Review of a minibinder against the Rhodobacterales head-tail adaptor

The binder covered a patch of strands and adjoining loops on the head-tail adaptor from Rhodobacterales. A proline, a leucine and a tyrosine offered nonpolar surface there, bordered by charged side chains. All structures and outcomes were computed rather than measured, so every binding effect is a prediction.

Target sequence: MTPAPVLNRKLVLESPERVPDGSGGWTRTWAELGQLWAEVKSGSGGERADEFLTVSSVPYRITVRAAPPGAMSRPKPEQRFREGSRIYRILAVAERDALGRYLTCYAREEVSA

Starting binder, 63 residues: PGPAERVYLKPLLERIFVKHIRAIEKIRAARRRGASDGEVHRLERRLAELKAQFDAVWDRLEQ

The predicted pose of the binder on its target:
Amino acid sequence: MTPAPVLNRKLVLESPERVPDGSGGWTRTWAELGQLWAEVKSGSGGERADEFLTVSSVPYRITVRAAPPGAMSRPKPEQRFREGSRIYRILAVAERDALGRYLTCYAREEVSA
Amino acid sequence: PGPAERVYLKPLLERIFVKHIRAIEKIRAARRRGASDGEVHRLERRLAELKAQFDAVWDRLEQ
């Protein structure tokens, strides 16, 4: 039995953009694509991250409603979710259910030292 | 799962996750160097296997 996800966290979906840096190179910026409700689960189960080998290796599964293919609000690999100061880099996206109603985003949290 | 099983499953989940990330990176590198469709397909099958293993361990931990 697959229970319905609890979409109780509001996340901002952001897409990477390359912007000229004024010196012949490029820098990356992040453009907001929209906001969406998500279920955010960590592989730690709410436990301390030091039960994993490294903090950056803690996996996240983030579930959202599936926007139609091609829609801007449909998450893609290399995009990110932002929740205040917390950043979740999307590594892979797959349909959660056979009817394609939900997407599972496999992510890791990016942290700054 | 009981406490003893969780002790084994959590490190396993992390190891599969690391392999999952490495498999994604391998596909990206193969595409950048113009690898054959056959090589990319083989790498994509490996990624699907790792995703299935990851989900199975994750789902076991949630029970």

Two binder helices met this patch. The first ran past target Pro59 and Leu91 to Glu78, and the second covered target Tyr106, Arg61 and Lys41 through Gly43. Below, edited residues always belong to the binder, and the partners they touch belong to the target.

1. H20S, I24L and R28M changed the first helix, where His20 lay against Tyr106, Ile24 against Leu91, and Arg28 formed a salt bridge with Glu78. With these edits made, the starting design remained the better predicted binder. Ser20 and Met28 found no lasting partners, and Leu24 only grazed Leu91. Any of these losses could have contributed.

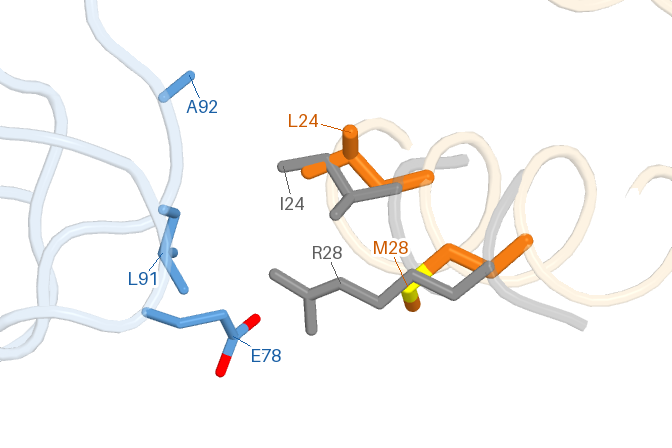
I24L and R28M beside target Glu78, Leu91 and Ala92, with old side chains gray, new ones orange and target residues blue. Dashes in these pictures mark polar contacts in a single prediction; the text follows the consensus of the predictions, so the two can differ.

2. D59S replaced a second-helix aspartate that paired with Arg61. The edit was flagged for a large predicted affinity gain and was carried forward. Ser59 made no regular contact, but the binder shifted, bringing its Phe17 and Ile21 onto target Tyr106 and its Ile21 onto Ala92, while its Arg28 lost the Glu78 bridge. With binder Asp55 already engaging Arg61, a second acid may have favored a poorer placement.

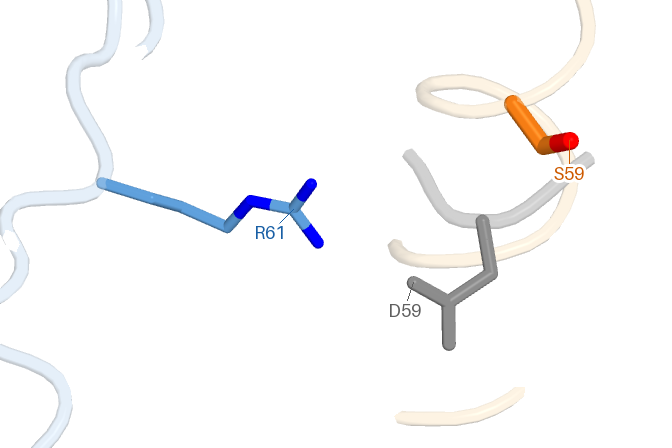
D59S beside target Arg61.

3. L61F enlarged a second-helix leucine that brushed Gly43 and Gly45. Its effect was to reduce predicted binding sharply relative to the best design so far. The binder could not be placed reliably, perhaps because the ring lacked room beside the target loop.

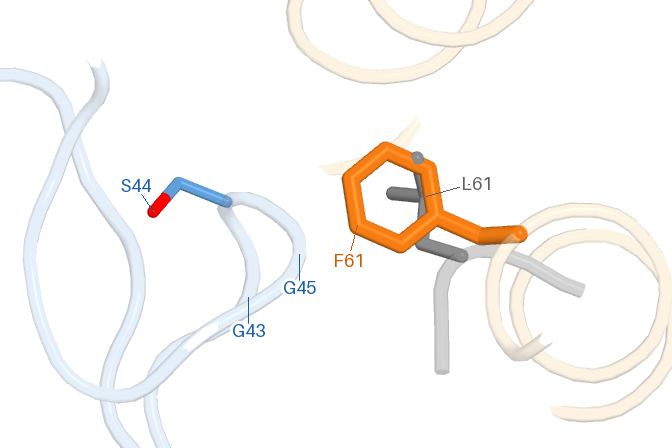
L61F, overlaid on the earlier design's pose, near target Gly43, Ser44 and Gly45.

4. E14L, H41R and S59D came together. Glu14, on the first helix, had hydrogen-bonded to Ser57, while the other two lacked steady partners. The best design so far was predicted to bind far better than this variant. Leu14 met Pro59, Arg41 stayed free and Asp59 rejoined Arg61. The packing gained in design 2 disappeared, suggesting that the restored aspartate was costly, though its effect was not isolated here.

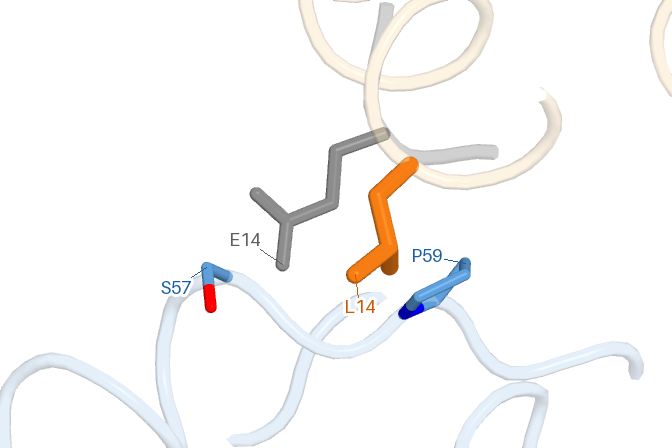
E14L beside target Ser57 and Pro59.

5. E14M alone replaced the glutamate bonded to Ser57. The flag was for a large predicted affinity loss. No dependable pose emerged. Methionine cannot reproduce the carboxylate's hydrogen bond, which may have mattered without compensation elsewhere.

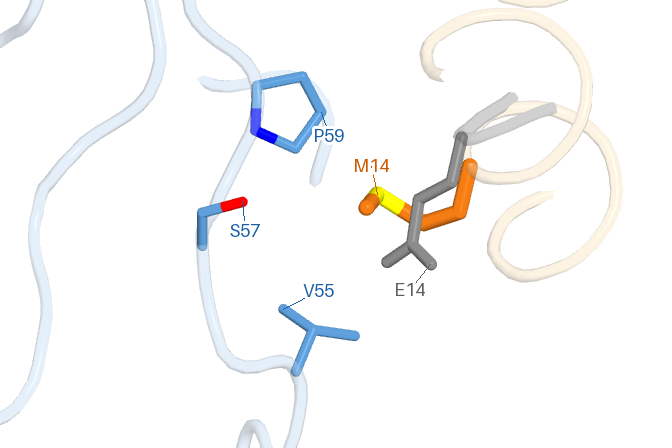
E14M near target Val55, Ser57 and Pro59.

6. E14M, H20M and I24V altered the contacts of Glu14 with Ser57, His20 with Tyr106, and Ile24 with Ala92 and Tyr106. Together they greatly weakened modelled binding. In a shifted pose, Met14 reached Pro59, Met20 kept Tyr106 and Val24 merely skimmed Leu91. Binder Arg28 regained Glu78, apparently too little to offset lost packing along the first helix.

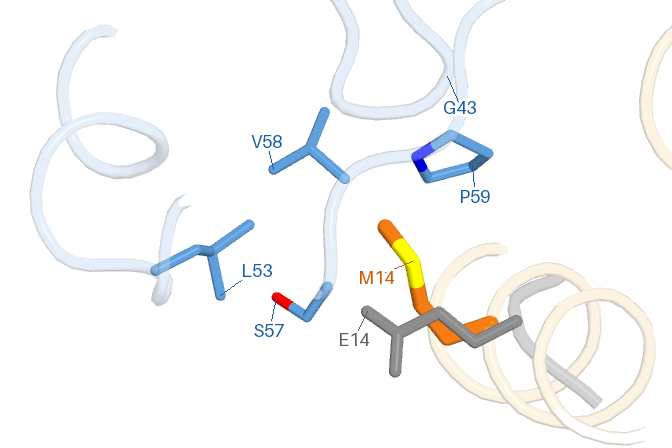
E14M among target Leu53, Ser57 and Pro59.

7. E14Y, F17V and W58E replaced the partner of Ser57 and two broadly engaged aromatics. Phe17 had touched Pro59, Leu91 and Tyr106 through Arg108, while Trp58 spanned Lys41 through Gly43 and Pro59 through Arg61. With these edits, predicted binding fell far short of the best design so far. The pose was uncertain, plausibly because both anchoring rings were gone.

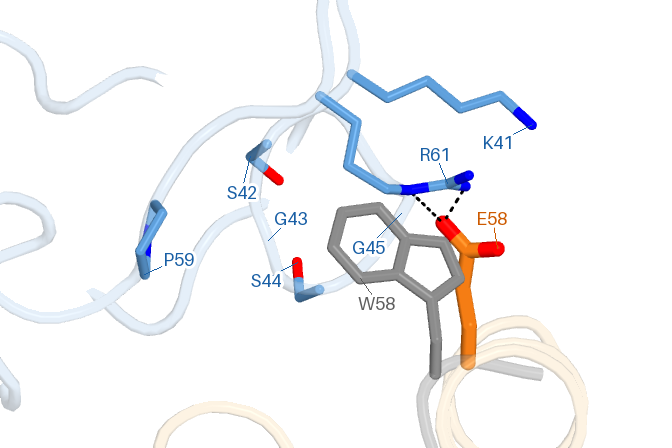
W58E near target Lys41, Gly43, Pro59 and Arg61.

8. E14L, H20M and K51I put nonpolar side chains where Glu14 bonded to Ser57, His20 rested on Tyr106 and Lys51 grazed that same ring. The set was flagged for a predicted affinity gain, and all three joined D59S in the best design so far. The binder shifted, with Leu14 on Pro59, Met20 and Ile51 on Tyr106, and its Arg28 paired with Glu78 again. Better burial of the tyrosine may have helped, but no single edit could be credited.

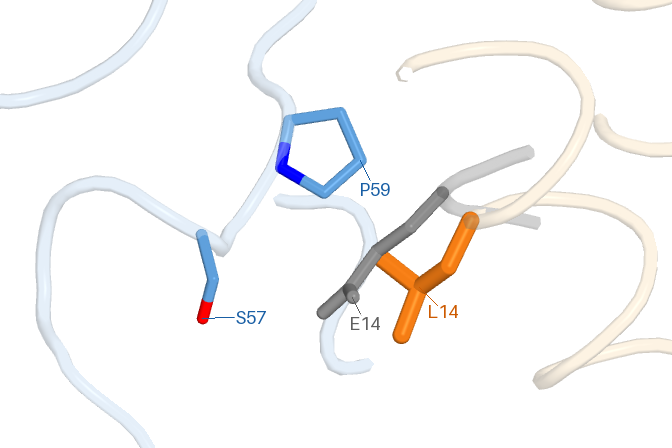
E14L beside target Ser57 and Pro59.

9. F17H, E25D and R28Q changed the ring touching Pro59, Leu91 and Arg108, an unengaged glutamate, and the arginine paired with Glu78. Their net effect was to reduce predicted binding. His17 kept only Pro59, Asp25 stayed free and Gln28 hardly reached Glu78. Thinner nonpolar packing and the missing charge pair were both plausible causes.

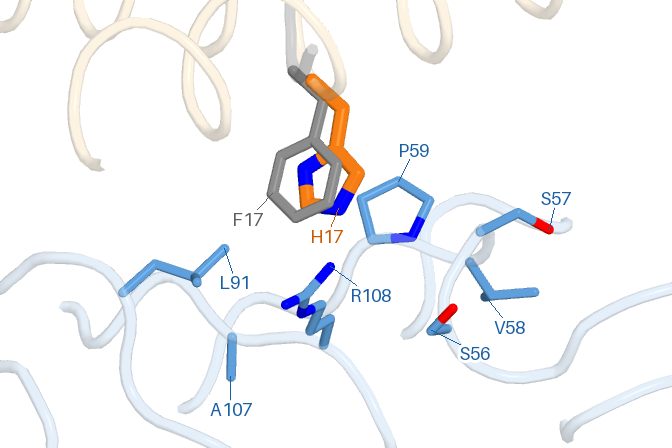
F17H among target Pro59, Leu91 and Arg108.

10. W58D put a small acid in place of the indole lying across Lys41 through Gly43, Tyr60 and Arg61. This left the best design so far much the stronger predicted binder. No reliable placement was found, suggesting that a negative charge near two basic target residues could not replace the ring's broad surface.

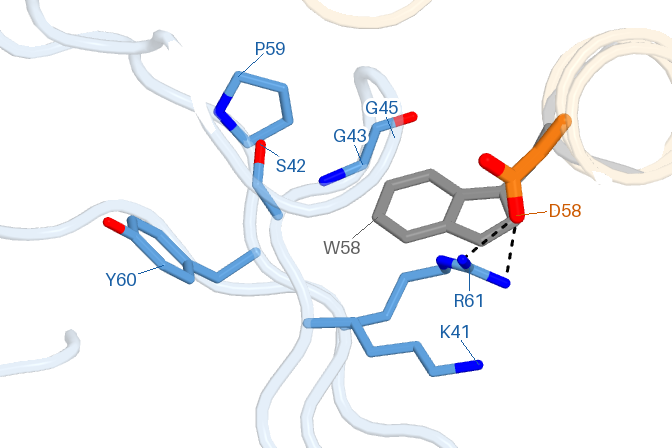
W58D near target Lys41, Gly43, Tyr60 and Arg61.

11. W58F offered the same patch, including Lys41, Tyr60 and Arg61, a smaller aromatic ring. It drew a flag for a predicted affinity loss. Phe58 kept most partners but missed Tyr60, and binder Phe54 lost Arg61. Binder Glu62 also switched from Lys41 to Arg61. Phenylalanine probably filled the site less completely in this setting.

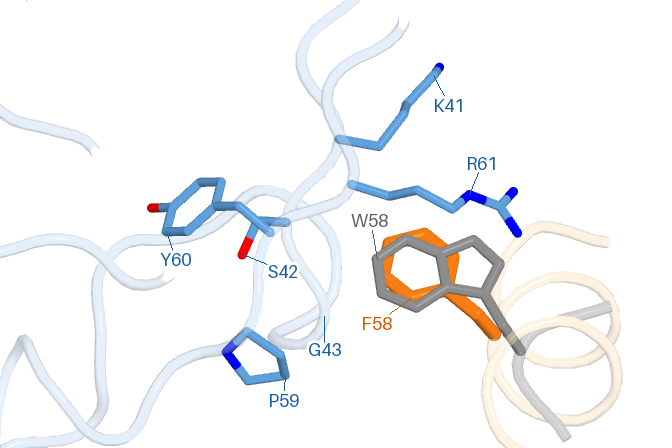
W58F beside target Lys41, Tyr60 and Arg61.

12. L13H, L14Q and F17L changed a nonpolar cluster, with Leu13 on Gly43, Leu14 on Pro59, and Phe17 on Pro59, Leu91 and Arg108. What they did was cut predicted binding steeply. The model gave no trustworthy pose, so weaker hydrophobic cover around target Pro59 was only a possible explanation.

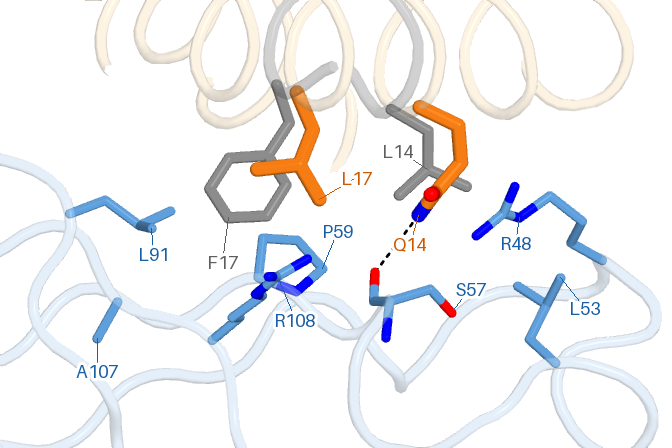
F17L and L14Q near target Ser57, Pro59, Leu91 and Arg108.

13. I24V, A56P and W58F changed the isoleucine on Leu91, an alanine without a steady partner, and the tryptophan spanning Lys41 and Arg61. The variant roughly matched the best design so far in predicted binding and was not carried forward. Val24 held Leu91, Pro56 stayed free, and Phe58 now retained Tyr60. Proline can bend a helix and may have reseated the ring, although its effect was not separated from that of I24V.

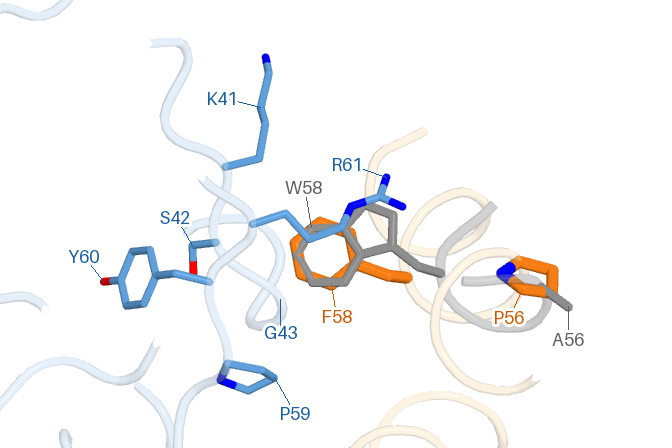
W58F and A56P with target Lys41, Tyr60 and Arg61.

14. L13V, I51F and F54W shortened the leucine on Gly43 and enlarged two residues on Tyr106, of which Phe54 also touched Pro59 and Arg61. They were flagged for a large drop in predicted affinity. The binder had no convincing placement, possibly because two bulkier rings crowded each other at the tyrosine.

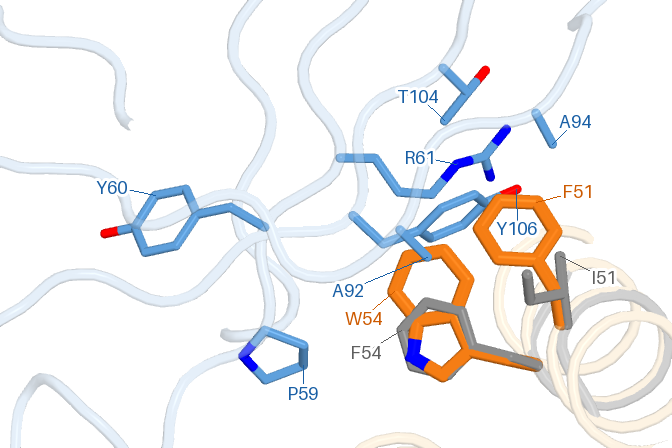
I51F and F54W, overlaid on the earlier design's pose, near target Pro59, Arg61 and Tyr106.

15. K10L, W58R and E62Q replaced a lysine bonded to the Ser44 backbone, the tryptophan across Lys41 and Arg61, and a glutamate paired with Lys41. The result was much weaker computed binding. The pose was unresolved. Arginine would bring positive charge to an already basic patch, perhaps compounding the loss of the ring and the salt bridge.

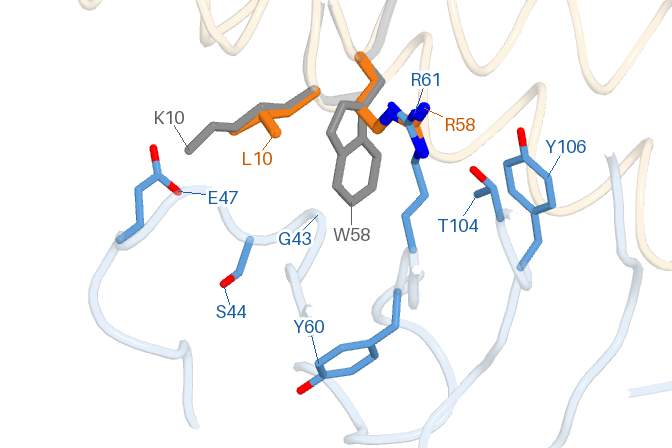
W58R and K10L, overlaid on the earlier design's pose, near target Ser44, Tyr60 and Arg61.

16. K10R, D55G and E62N changed polar contacts: Lys10 bonded to the Ser44 backbone, Asp55 engaged Arg61 and Tyr106, and Glu62 paired with Lys41. With these edits made, the best design so far stayed far ahead in predicted binding. Arg10 preserved the backbone bond, but Gly55 scarcely met Tyr106 and Asn62 had no stable partner. Losing both salt bridges probably hurt, and glycine may also have loosened the helix.

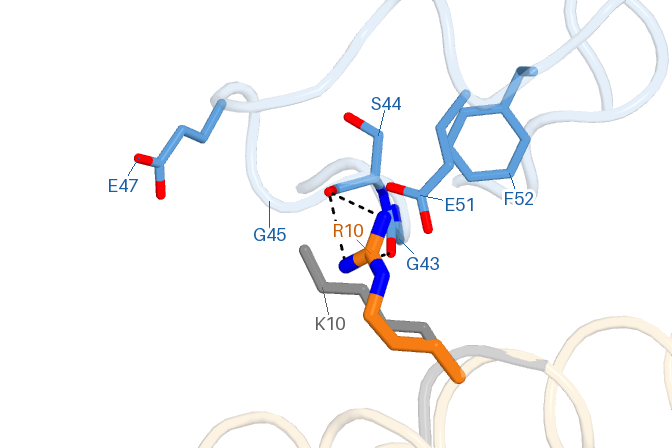
K10R near target Ser44, Glu47 and Glu51.

17. F54V shrank the residue that touched Pro59, Arg61 and Tyr106. The flag was for lower predicted affinity. Val54 reached only Tyr106, and nearby packing rearranged, with binder Met20 moving from Tyr106 to Leu91. Valine was probably too short to span all three partners.

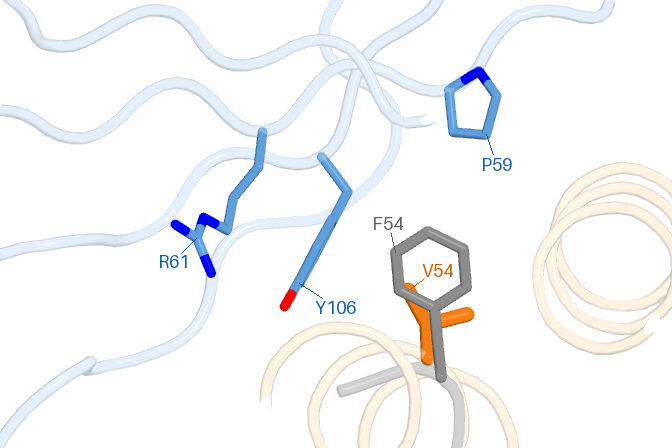
F54V beside target Pro59, Arg61 and Tyr106.

18. I24W enlarged the isoleucine resting on Leu91. What it did was greatly reduce predicted binding. Trp24 touched both Glu78 and Leu91 and hydrogen-bonded to the Leu91 backbone, so the contacts did not explain the loss.

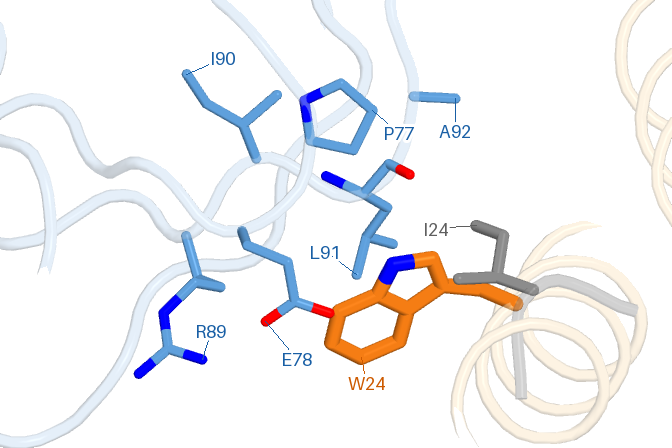
I24W near target Glu78, Leu91 and Ala92.

The best overall was design 8, which carried E14L, H20M, K51I and D59S. It was predicted to bind far better than the start, and its interface was modelled with confidence.

Final binder sequence: PGPAERVYLKPLLLRIFVKMIRAIEKIRAARRRGASDGEVHRLERRLAELIAQFDAVWSRLEQ

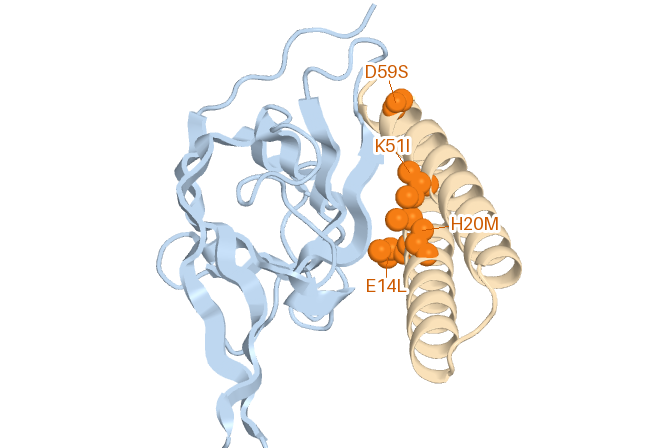
The final complex, with the target pale blue, the binder pale orange and side chains that differ from the start as orange spheres.

The predictions favored an aromatic core on the binder: Phe17 across target Pro59, Leu91 and Arg108, Phe54 across Pro59, Arg61 and Tyr106, and Trp58 between Lys41 and Arg61. Around it they favored medium nonpolar side chains, with binder Ile21 and Ile24 on Leu91 and, as a set, Leu14 on Pro59 and Met20 and Ile51 on Tyr106. At the rim, the preferred design paired its Arg28, Asp55 and Glu62 with target Glu78, Arg61 and Lys41, respectively, though none of these was edited alone.

The predictions disfavored a charged residue at binder position 58, valine at 54, tryptophan at 24, phenylalanine at 61 and methionine at 14. They also preferred serine to a salt-bridging aspartate at 59, so an added contact was not in itself a sign of stronger predicted binding.